# Fitting a nanobody to a SUKH-3 domain

The starting design was a 117-residue nanobody with no reliably predicted position on its target, a SUKH-3 domain-containing protein from Actinomycetes. All structures and effects described here were computed, with binding judged at the modelled interface, and none was measured.

Target sequence: MDLDVSSESRAALAAQGWTKDRSVDVSALIGRLEAVGFRVDDWMRGVLGSLVGIRVSPVNEDGVNFQNGDPFVVDPLAIGVRHFSEARELQDRFKVTFCPLGWWLCRSHVYFSTEGPVVASLPGVIWHVGSTLSEAIDMMLLGNRPLVRLLSEDGMESRDF

Starting nanobody: EVQLVESGGGLVQPGGSLRLSCVGSGRTIRDAIMGWYRQAPGQEPEFLARIFTSGKTYYADSVKGRFTISRDLAKSTVYLQMDYLKPEDTAVYYCNAIYRGRGSSAWGQGTQVTVSS

The predicted pose of the binder on its target:
């Protein structure tokens, strides 16, 4: 699967063994996600097959827009199996179908959607990571823009993504 | 620029209690969402507790009822009171700060807690 990421992000992924032709068998993984309630379409399957098992540290931990030393880790089962209720709430808020991707900043749970946003979720905190998967990957690896944070002590702030 | 320093770890018997402290500098913790995590060797960090800027709290199910997060804004300090400690609570404990807006997260260097008879 070719990702429309920056050359810097592509190089960082490649350093961890990623190539555009990478295709891990994710059938068992998807079966487990679907058993707990996730719906995984063909594009999401392609994304997971391309990225599962990748662990990438940020290119610059002292980025101009924010400081981030937390890796992006693609491990959908680590979050998805135990957190479907979180995903359901996010799907209701954003009106999209989410698939778990892994974790990132502060051990946040990263969810992606086919033609919608990528979000990172913690108890009481939601970040808009990107409007597309490629934009979100660039954000997580490069810190190339300010991170929009939602403070949800009593609920999610109504901010545009 | 933000620095977090944990302290108060140590060796404690099962059933015992400890209070961890996390002192922040560089930016006021009043503006931060503060949290506690732990990490056993070879594992990824596990979320434990969070205190929001409003003072509201949230706990992981694994520690709810045993752990209490609190803060003292005048001392720029966040606490984790840990009661009824079990051997499975053995880990390095980290505090974390999430700043609103263009800020970022910050992690402390951790404090070791060992629960053993």
């Amino acid at each position: 699967m070719d990702l429309d990421v920056s050359s810097e992000s592509r190089a960082a992924l490649a350093a961890q063994g990623w190539t555009k032709d990478r295709s891990v068998d994710v059938s068992a993984l998807i079966g487990r996600l679907e058993a707990v309630g996730f719906r995984v379409d063909d594009w999401m399957r392609g994304v997971l097959g391309s990225l599962v098992g990748i662990r990438v540290s940020p290119v610059n931990e002292d980025g101009v827009n924010f400081q981030n030393g937390d890796p992006f880790v693609v491990d959908p089962l680590a979050i998805g199996v135990r957190h479907f209720s979180e995903a359901r709430e996010l799907q209701d808020r954003f009106k999209v179908t989410f698939c778990p991707l892994g974790w990132w900043l502060c051990r946040s749970h990263v969810y992606f959607s086919t033609e919608g946003p990528v979000v990172a979720s913690l108890p009481g905190v939601i970040w808009h990571v990107g409007s597309t998967l490629s934009e979100a990957i660039d954000m997580m690896l490069l810190g190339n823009r300010p991170l929009v944070r939602l403070l949800s002590e009593d609920g999610m702030e109504s901010r545009d993504f | 620029e933000v620095q977090l320093v944990e302290s108060g770890g140590g060796l404690v018997q099962p059933g015992g209690s400890l209070r961890l402290s996390c002192v922040g500098s560089g930016r006021t913790i009043r503006d931060a969402i503060m949290g506690w995590y732990r990490q056993a060797p070879g594992q990824e960090p596990e979320f434990l507790a969070r205190i929001f800027t409003s003072g509201k709290t949230y706990y992981a199910d694994s520690v709810k009822g045993r752990f209490t997060i609190s803060r003292d804004l005048a001392k720029s300090t966040v606490y984790l009171q840990m009661d009824y400690l079990k051997p499975e609570d053995t880990a390095v404990y980290y505090c974390n700060a999430i700043y609103r807006g263009r800020g970022s997260s910050a992690w402390g260097q951790g404090t070791q807690v060992t629960v053993s008879s």

Residues are numbered sequentially along each chain, without an antibody numbering scheme. Every change was in the nanobody's complementarity-determining regions (CDRs), and each mutant was made from, and compared with, the best design so far.

## 1. Arg100Glu, Gly103Met, Ser105Thr

All three changes lay in CDR3, whose original residues had no dependable contacts. Computed binding went up sharply, and this mutant became the best design so far.

Glu100 formed a salt bridge with target Arg149 and a hydrogen bond to target Trp127. Met103 settled against the target's hydrophobic Phe66, Leu105 and Leu147, while Thr105 hydrogen-bonded to target Asp70 and rested on target Leu105 and Cys106. Complementary charge and added nonpolar surface probably helped, though their shares could not be separated.

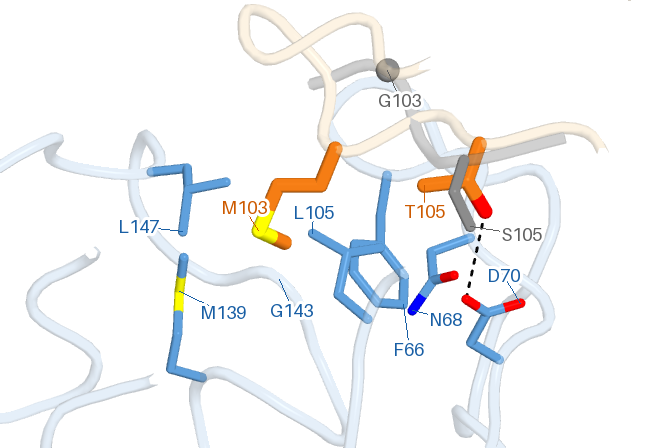
Gly103Met and Ser105Thr near target Phe66, Asp70, Leu105 and Leu147, with the old binder laid onto the new pose, old side chains gray, new ones orange and target residues blue. Only one of the repeated predictions is pictured each time, with dashes for its possible hydrogen bonds; only those that persist from model to model count as bonds in the text.

## 2. Glu100Asp

This change shortened the acid that engaged target Trp127 and Arg149. It was predicted to diminish binding, so glutamate stayed. Aspartate kept the salt bridge but lost the hydrogen bond to Trp127, suggesting that glutamate's extra methylene let it reach both partners.

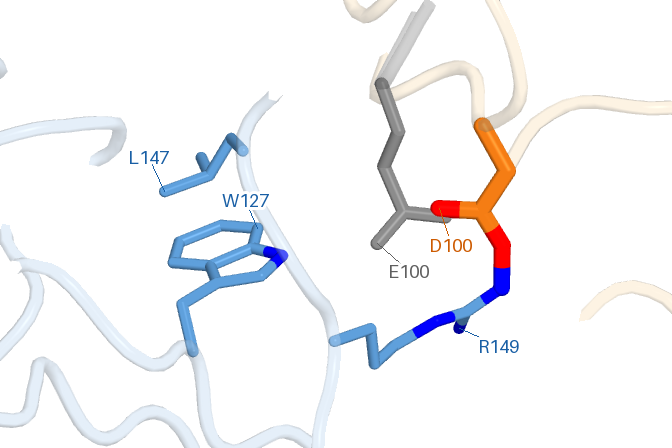
Glu100Asp beside target Trp127, Leu147 and Arg149.

## 3. Ile98Phe

Ile98 in CDR3 lay against target Cys106 and Trp127. With phenylalanine there, computed binding was essentially unchanged, and isoleucine was retained. The ring kept both contacts and added target Leu105, so this hydrophobic patch apparently accepted extra bulk without rewarding it.

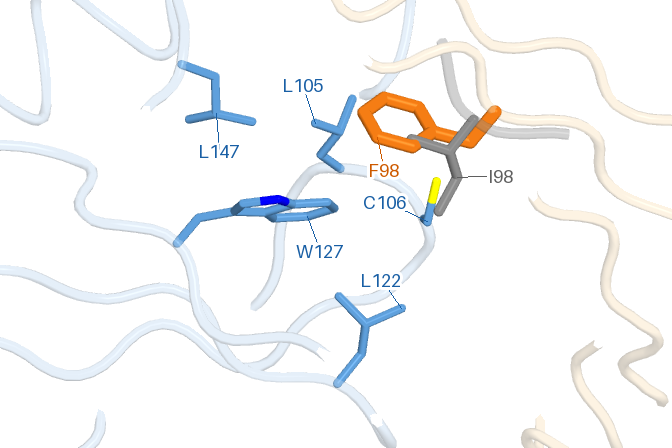
Ile98Phe among target Leu105, Cys106, Leu122 and Trp127.

## 4. Ile33Leu, Phe52His, Ile98Leu

Ile33 in CDR1 grazed target Arg149, Phe52 in CDR2 covered target Gly124, Val125 and Glu153, and Ile98 met target Cys106 and Trp127. Together the changes were predicted to boost binding, and all were carried forward.

His52 hydrogen-bonded to the backbone of target Pro123, which phenylalanine's side chain cannot do. Leu98 added contact with target Leu105, while Leu33 only brushed target Val125. Framework residues Tyr37 and Pro45 also gained hydrogen bonds to the target. The benefit may have come from a better overall fit.

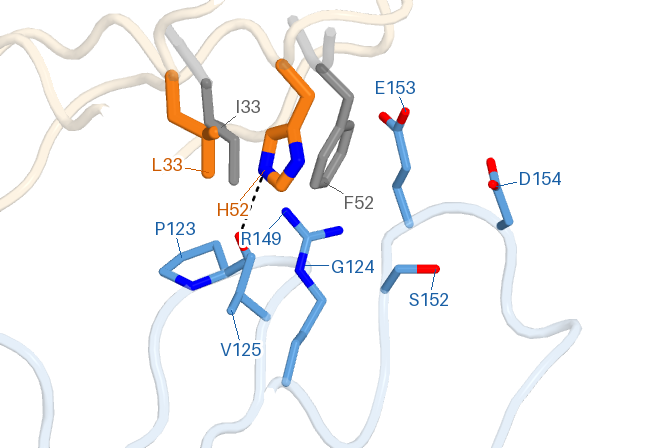
Phe52His and Ile33Leu near target Pro123, Gly124, Val125, Arg149 and Glu153.

## 5. Thr53Ser, Ser104Arg, Thr105Ser

Thr53 in CDR2 had no lasting contact, and Ser104 skimmed target Gln67. Thr105 bonded to the target's Gln67 backbone and Asp70, and lay against its Asn68, Leu105 and Cys106. Computed binding went down, and the mutant was set aside.

Ser53 remained uninvolved and Arg104 leaned on Gln67. Ser105 kept only the Asp70 hydrogen bond, and nearby Arg102 lost bonds to the target backbone. Removing threonine's methyl group may have loosened CDR3, but that change was not isolated.

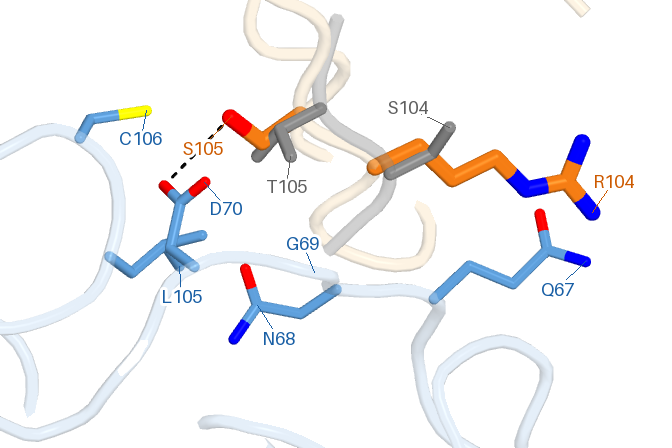
Thr105Ser and Ser104Arg beside target Gln67, Asn68, Asp70, Leu105 and Cys106.

## 6. Tyr58Thr, Arg102Gly, Ser104Arg

Tyr58 in CDR2 covered target Pro123, Gly124 and Glu153. Arg102 formed a salt bridge with target Asp62 and hydrogen bonds along the loop from Gly63 to Gln67, where Ser104 made slight contact. The combination was predicted to diminish binding greatly and was discarded.

Thr58 reached only Pro123, and Gly102 merely brushed the loop. Arg104 gained a hydrogen bond to Gln67, which apparently could not offset the removal of two large interface side chains.

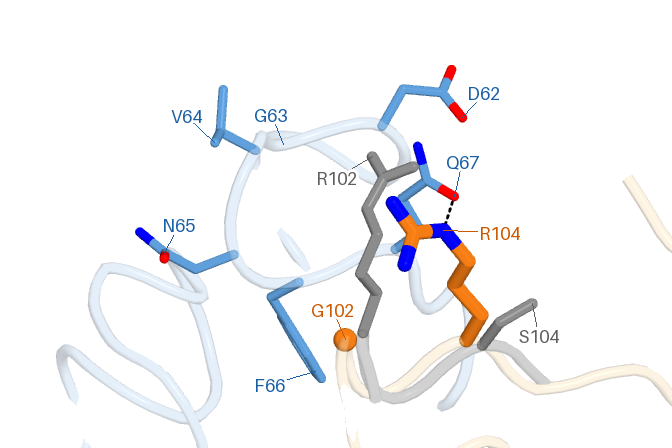
Arg102Gly and Ser104Arg along the target loop from Asp62 to Gln67.

## 7. Lys56Asp, Tyr58Ile, Thr105Gly

Lys56 in CDR2 lightly touched target Glu153, Tyr58 spanned target Pro123, Gly124 and Glu153, and Thr105 joined the target's Gln67–Asp70 loop to its Leu105 and Cys106. Computed binding fell steeply, and none of the changes was kept.

Asp56 made no stable contact, Ile58 retained only Pro123, and Gly105 lost threonine's hydrogen bonds. Framework contacts with target Cys106 and Arg107 were also lost. Reduced packing probably contributed, as might placing an acid near Glu153.

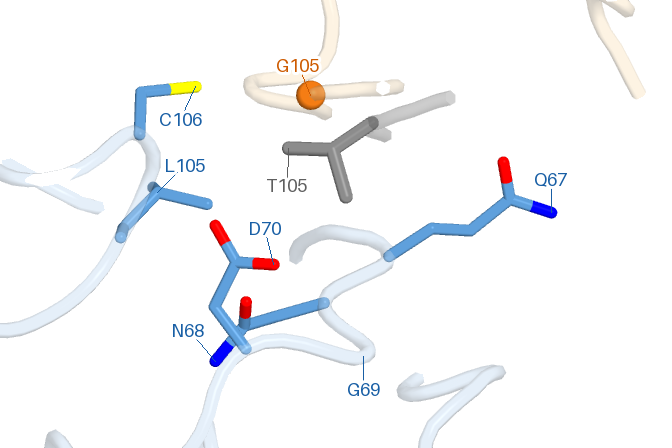
Thr105Gly near target Gln67, Asp70, Leu105 and Cys106.

## 8. Leu33Phe, Tyr58Phe, Leu98Lys

Leu33 grazed target Val125, Tyr58 lay over target Pro123, Gly124 and Glu153, and Leu98 sat against target Leu105, Cys106 and Trp127. Predicted binding dropped drastically, and the mutant was rejected.

It had no reliable placement, so there were no new contacts to interpret. Putting lysine's charge into a hydrophobic patch was a plausible cause, although either phenylalanine could have contributed.

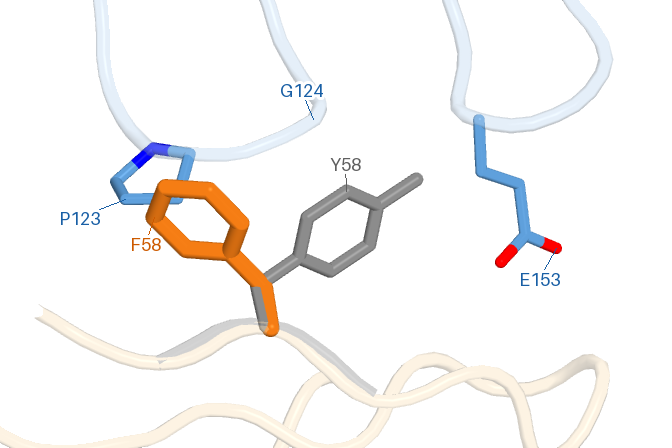
Tyr58Phe near target Pro123, Gly124 and Glu153, with the mutant laid onto the earlier design's pose.

## 9. His52Phe, Glu100Arg, Thr105Ser

These reversions removed His52, bonded to target Pro123; Glu100, paired with target Trp127 and Arg149; and Thr105, set between target Asp70 and Leu105. Computed binding went down by a large margin, leaving the best design so far in place.

Phe52 lost the Pro123 hydrogen bond, and Ser105 held only Asp70. Arg100 left glutamate's partners and just grazed target Arg159 and Asp160. Replacing an attraction to Arg149 with a like charge was probably costly.

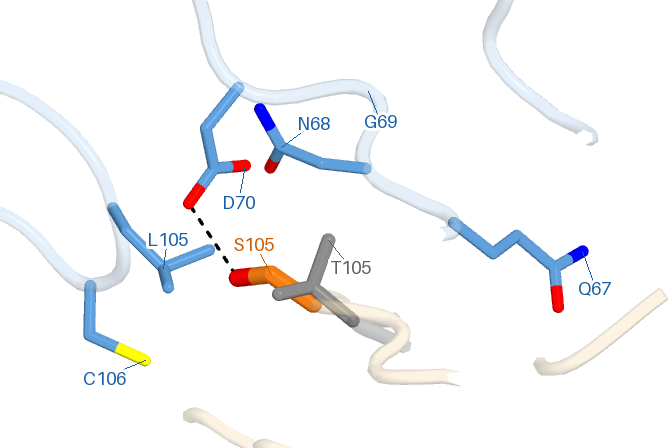
Thr105Ser beside target Gln67, Asn68, Asp70, Leu105 and Cys106.

## 10. Arg50Ile

Arg50 in CDR2 rested against target Leu122 without a salt bridge. Isoleucine was predicted to boost binding, and this mutant became the best design so far.

Ile50 only brushed target Leu122 and Pro123, so its own contacts did not explain the gain. His52 now reached target Val125, and CDR3 rearranged its backbone hydrogen bonds. Removing a bulky, unpaired charge from a nonpolar surface may have allowed a better fit.

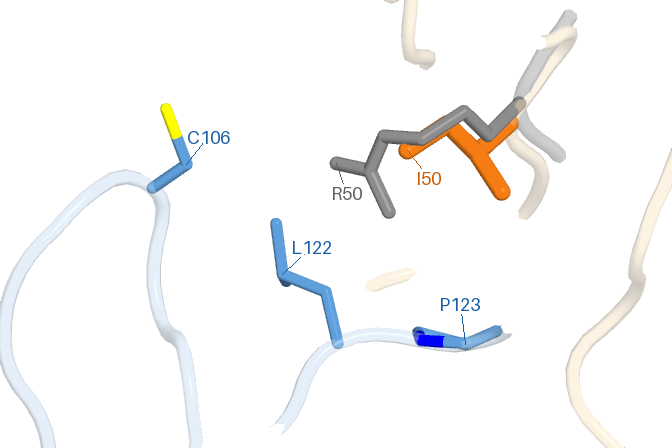
Arg50Ile near target Cys106, Leu122 and Pro123.

## 11. Leu33Trp, Tyr58Val, Met103Lys

Leu33 skimmed target Val125 and Arg149, and Tyr58 covered target Pro123 and Gly124. Met103 lay among target Phe66, Leu105, Trp127 and Leu147, its backbone bonded to target Asn65 and Gln67. Computed binding went down, so the changes were dropped.

Trp33 gained broad contact, including target Leu122 and Trp127, and Lys103 bonded to the backbone of target Arg145. However, Val58 lost Gly124, position 103 lost its backbone pairing, and His52 lost its Pro123 bond. The added bulk or partly buried charge may have disturbed the existing fit.

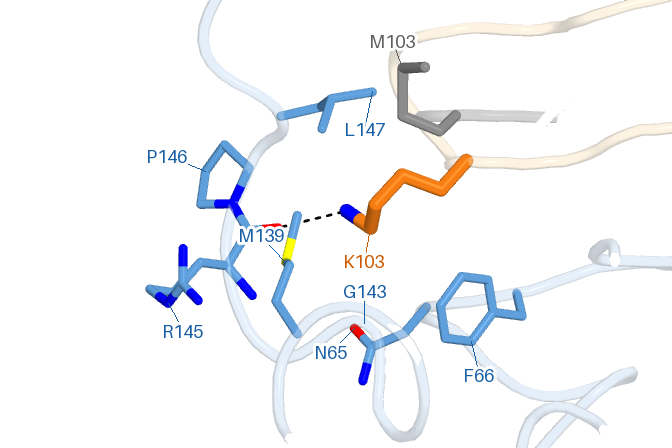
Met103Lys among target Phe66, Met139, Gly143, Arg145 and Leu147.

## 12. Ser104Ile

Ser104 made only glancing contact with target Gln67. The change left computed binding about level and was not adopted. Ile104 lay more fully against Gln67, but Arg102 lost its salt bridge to target Asp62. Extra nonpolar surface seemed to offer little beside this polar residue.

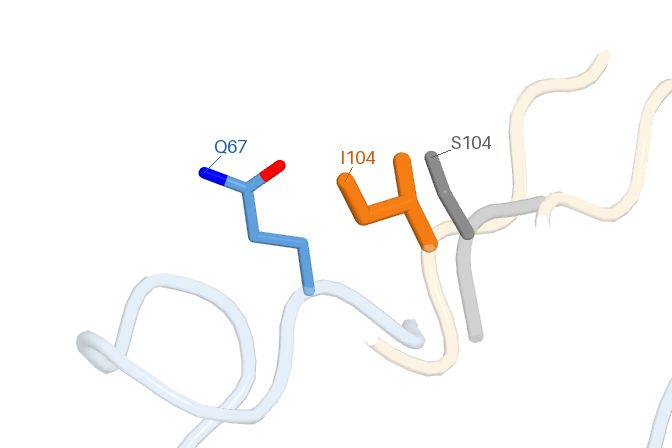
Ser104Ile beside target Gln67.

## 13. Met103Ile

Met103 contacted target Phe66, Leu105, Trp127 and Leu147. Isoleucine made no appreciable difference to predicted binding, and methionine stayed. Ile103 lost Trp127 but kept the other partners and the backbone bonds to target Asn65 and Gln67, suggesting that methionine's full reach was unnecessary.

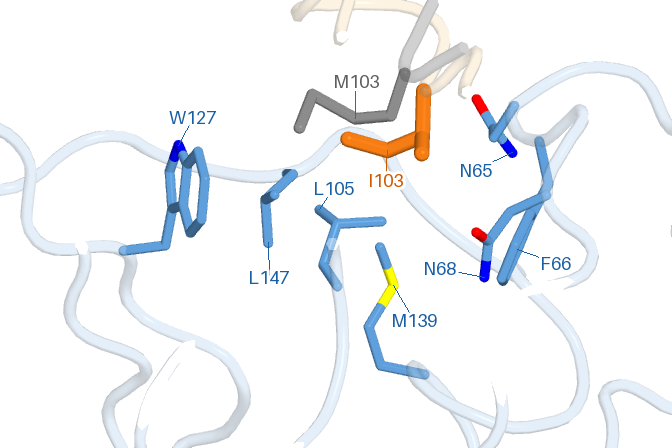
Met103Ile among target Asn65, Phe66, Leu105, Trp127 and Leu147.

## 14. Leu33Ile, Gly101Asn, Ser104Thr

All three original residues were peripheral: Leu33 brushed target Val125 and Arg149, Gly101 target Asn65, and Ser104 target Gln67. Computed binding held steady, and the changes were not retained.

Ile33 and Asn101 had no persistent partners, while Thr104 hydrogen-bonded to Gln67. Other CDR3 hydrogen bonds were gained and lost, perhaps balancing out.

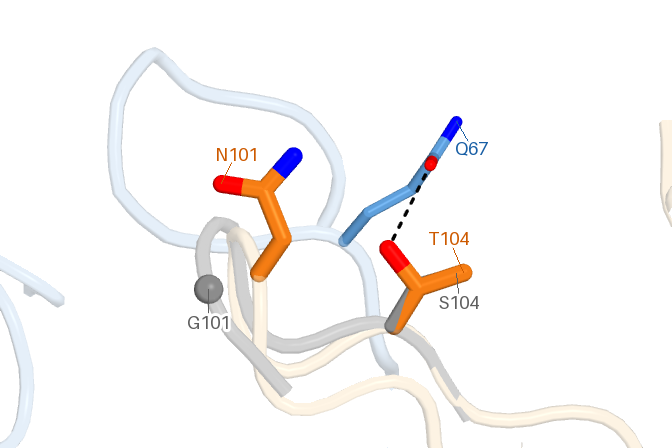
Ser104Thr and Gly101Asn, shown with target Gln67.

## 15. His52Phe, Met103Gly, Thr105Ser

His52 bonded to target Pro123, Met103 occupied the hydrophobic patch around target Phe66, and Thr105 touched target Gln67, Asn68, Leu105 and Cys106. Predicted binding stayed about the same, and the best design so far stood.

Phe52 lost the hydrogen bond but lay against target Gly124, Val125 and Arg149. Gly103 and Ser105 gave up hydrophobic contacts yet preserved their backbone pairing with the target loop. Leu98 now reached target Phe66 and Leu147, possibly compensating for methionine. None of the three replaced side chains was therefore indispensable in this setting.

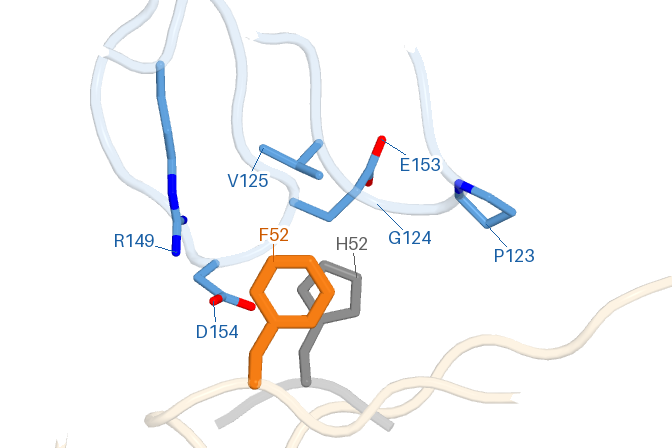
His52Phe near target Pro123, Gly124, Val125, Arg149 and Glu153.

## 16. Gly101Ala

Gly101 lay just within reach of target Asn65. Adding a methyl group had a negligible effect on computed binding, so glycine remained. Ala101 found no lasting partner, and neighboring backbone bonds shifted, suggesting a tolerant position.

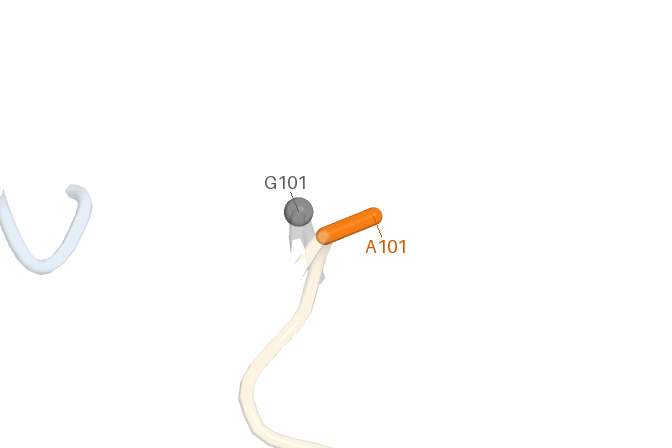
Gly101Ala, with no target residue near enough to be drawn.

## 17. Thr105Asp

Thr105 bonded to target Gln67 and Asn68 and rested on target Leu105 and Cys106. Aspartate was predicted to diminish binding and was not kept. It retained only the Cys106 contact and brought a negative charge close to target Asp70. Repulsion and lost hydrogen bonds were the likely causes.

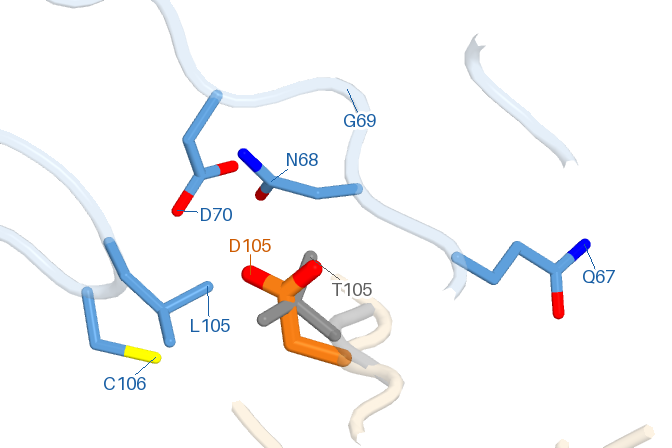
Thr105Asp near target Asn68, Asp70, Leu105 and Cys106.

## The final design

Mutant 10 was the best overall, with a confidently modelled interface and far higher computed binding than the start. It carried Ile33Leu, Arg50Ile, Phe52His, Ile98Leu, Arg100Glu, Gly103Met and Ser105Thr.

Final nanobody: EVQLVESGGGLVQPGGSLRLSCVGSGRTIRDALMGWYRQAPGQEPEFLAIIHTSGKTYYADSVKGRFTISRDLAKSTVYLQMDYLKPEDTAVYYCNALYEGRMSTAWGQGTQVTVSS

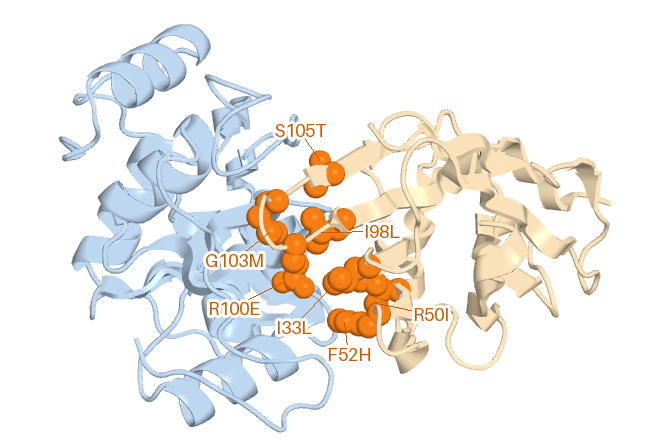
The final complex, with the target pale blue, the binder pale orange and side chains differing from the start as orange spheres.

## What this target wants from a binder

In CDR3, the predictions favored glutamate at 100, long enough to engage both target Arg149 and Trp127, and a hydrophobic residue at 98 against target Leu105, Cys106 and Trp127. Arg102 engaged the target's Asp62 loop, while the backbone at 103 and 105 paired with target Asn65 and Gln67. Methionine or isoleucine suited 103 and threonine suited 105, although glycine and serine, respectively, were tolerated in one combination. Positions 101 and 104 accepted modest changes.

In CDR2, the predictions favored isoleucine over arginine at 50, with a ring at 52 and tyrosine at 58 covering the target surface around Pro123 and Gly124. Every mutant lacking Tyr58 lowered computed binding, though always alongside other changes. Ser54 and Lys56 bonded to target Glu153, and framework residues Tyr37, Glu44, Pro45, Phe47 and Trp107 completed the interface.

The clearest things to avoid were a shortened acid at 100 and an acid at 105 beside target Asp70. On evidence from combined changes, the predictions also disfavored positive charge at 98, 100 or 103, an acid at 56, large aromatic residues at 33, and removal of the Arg102 side chain.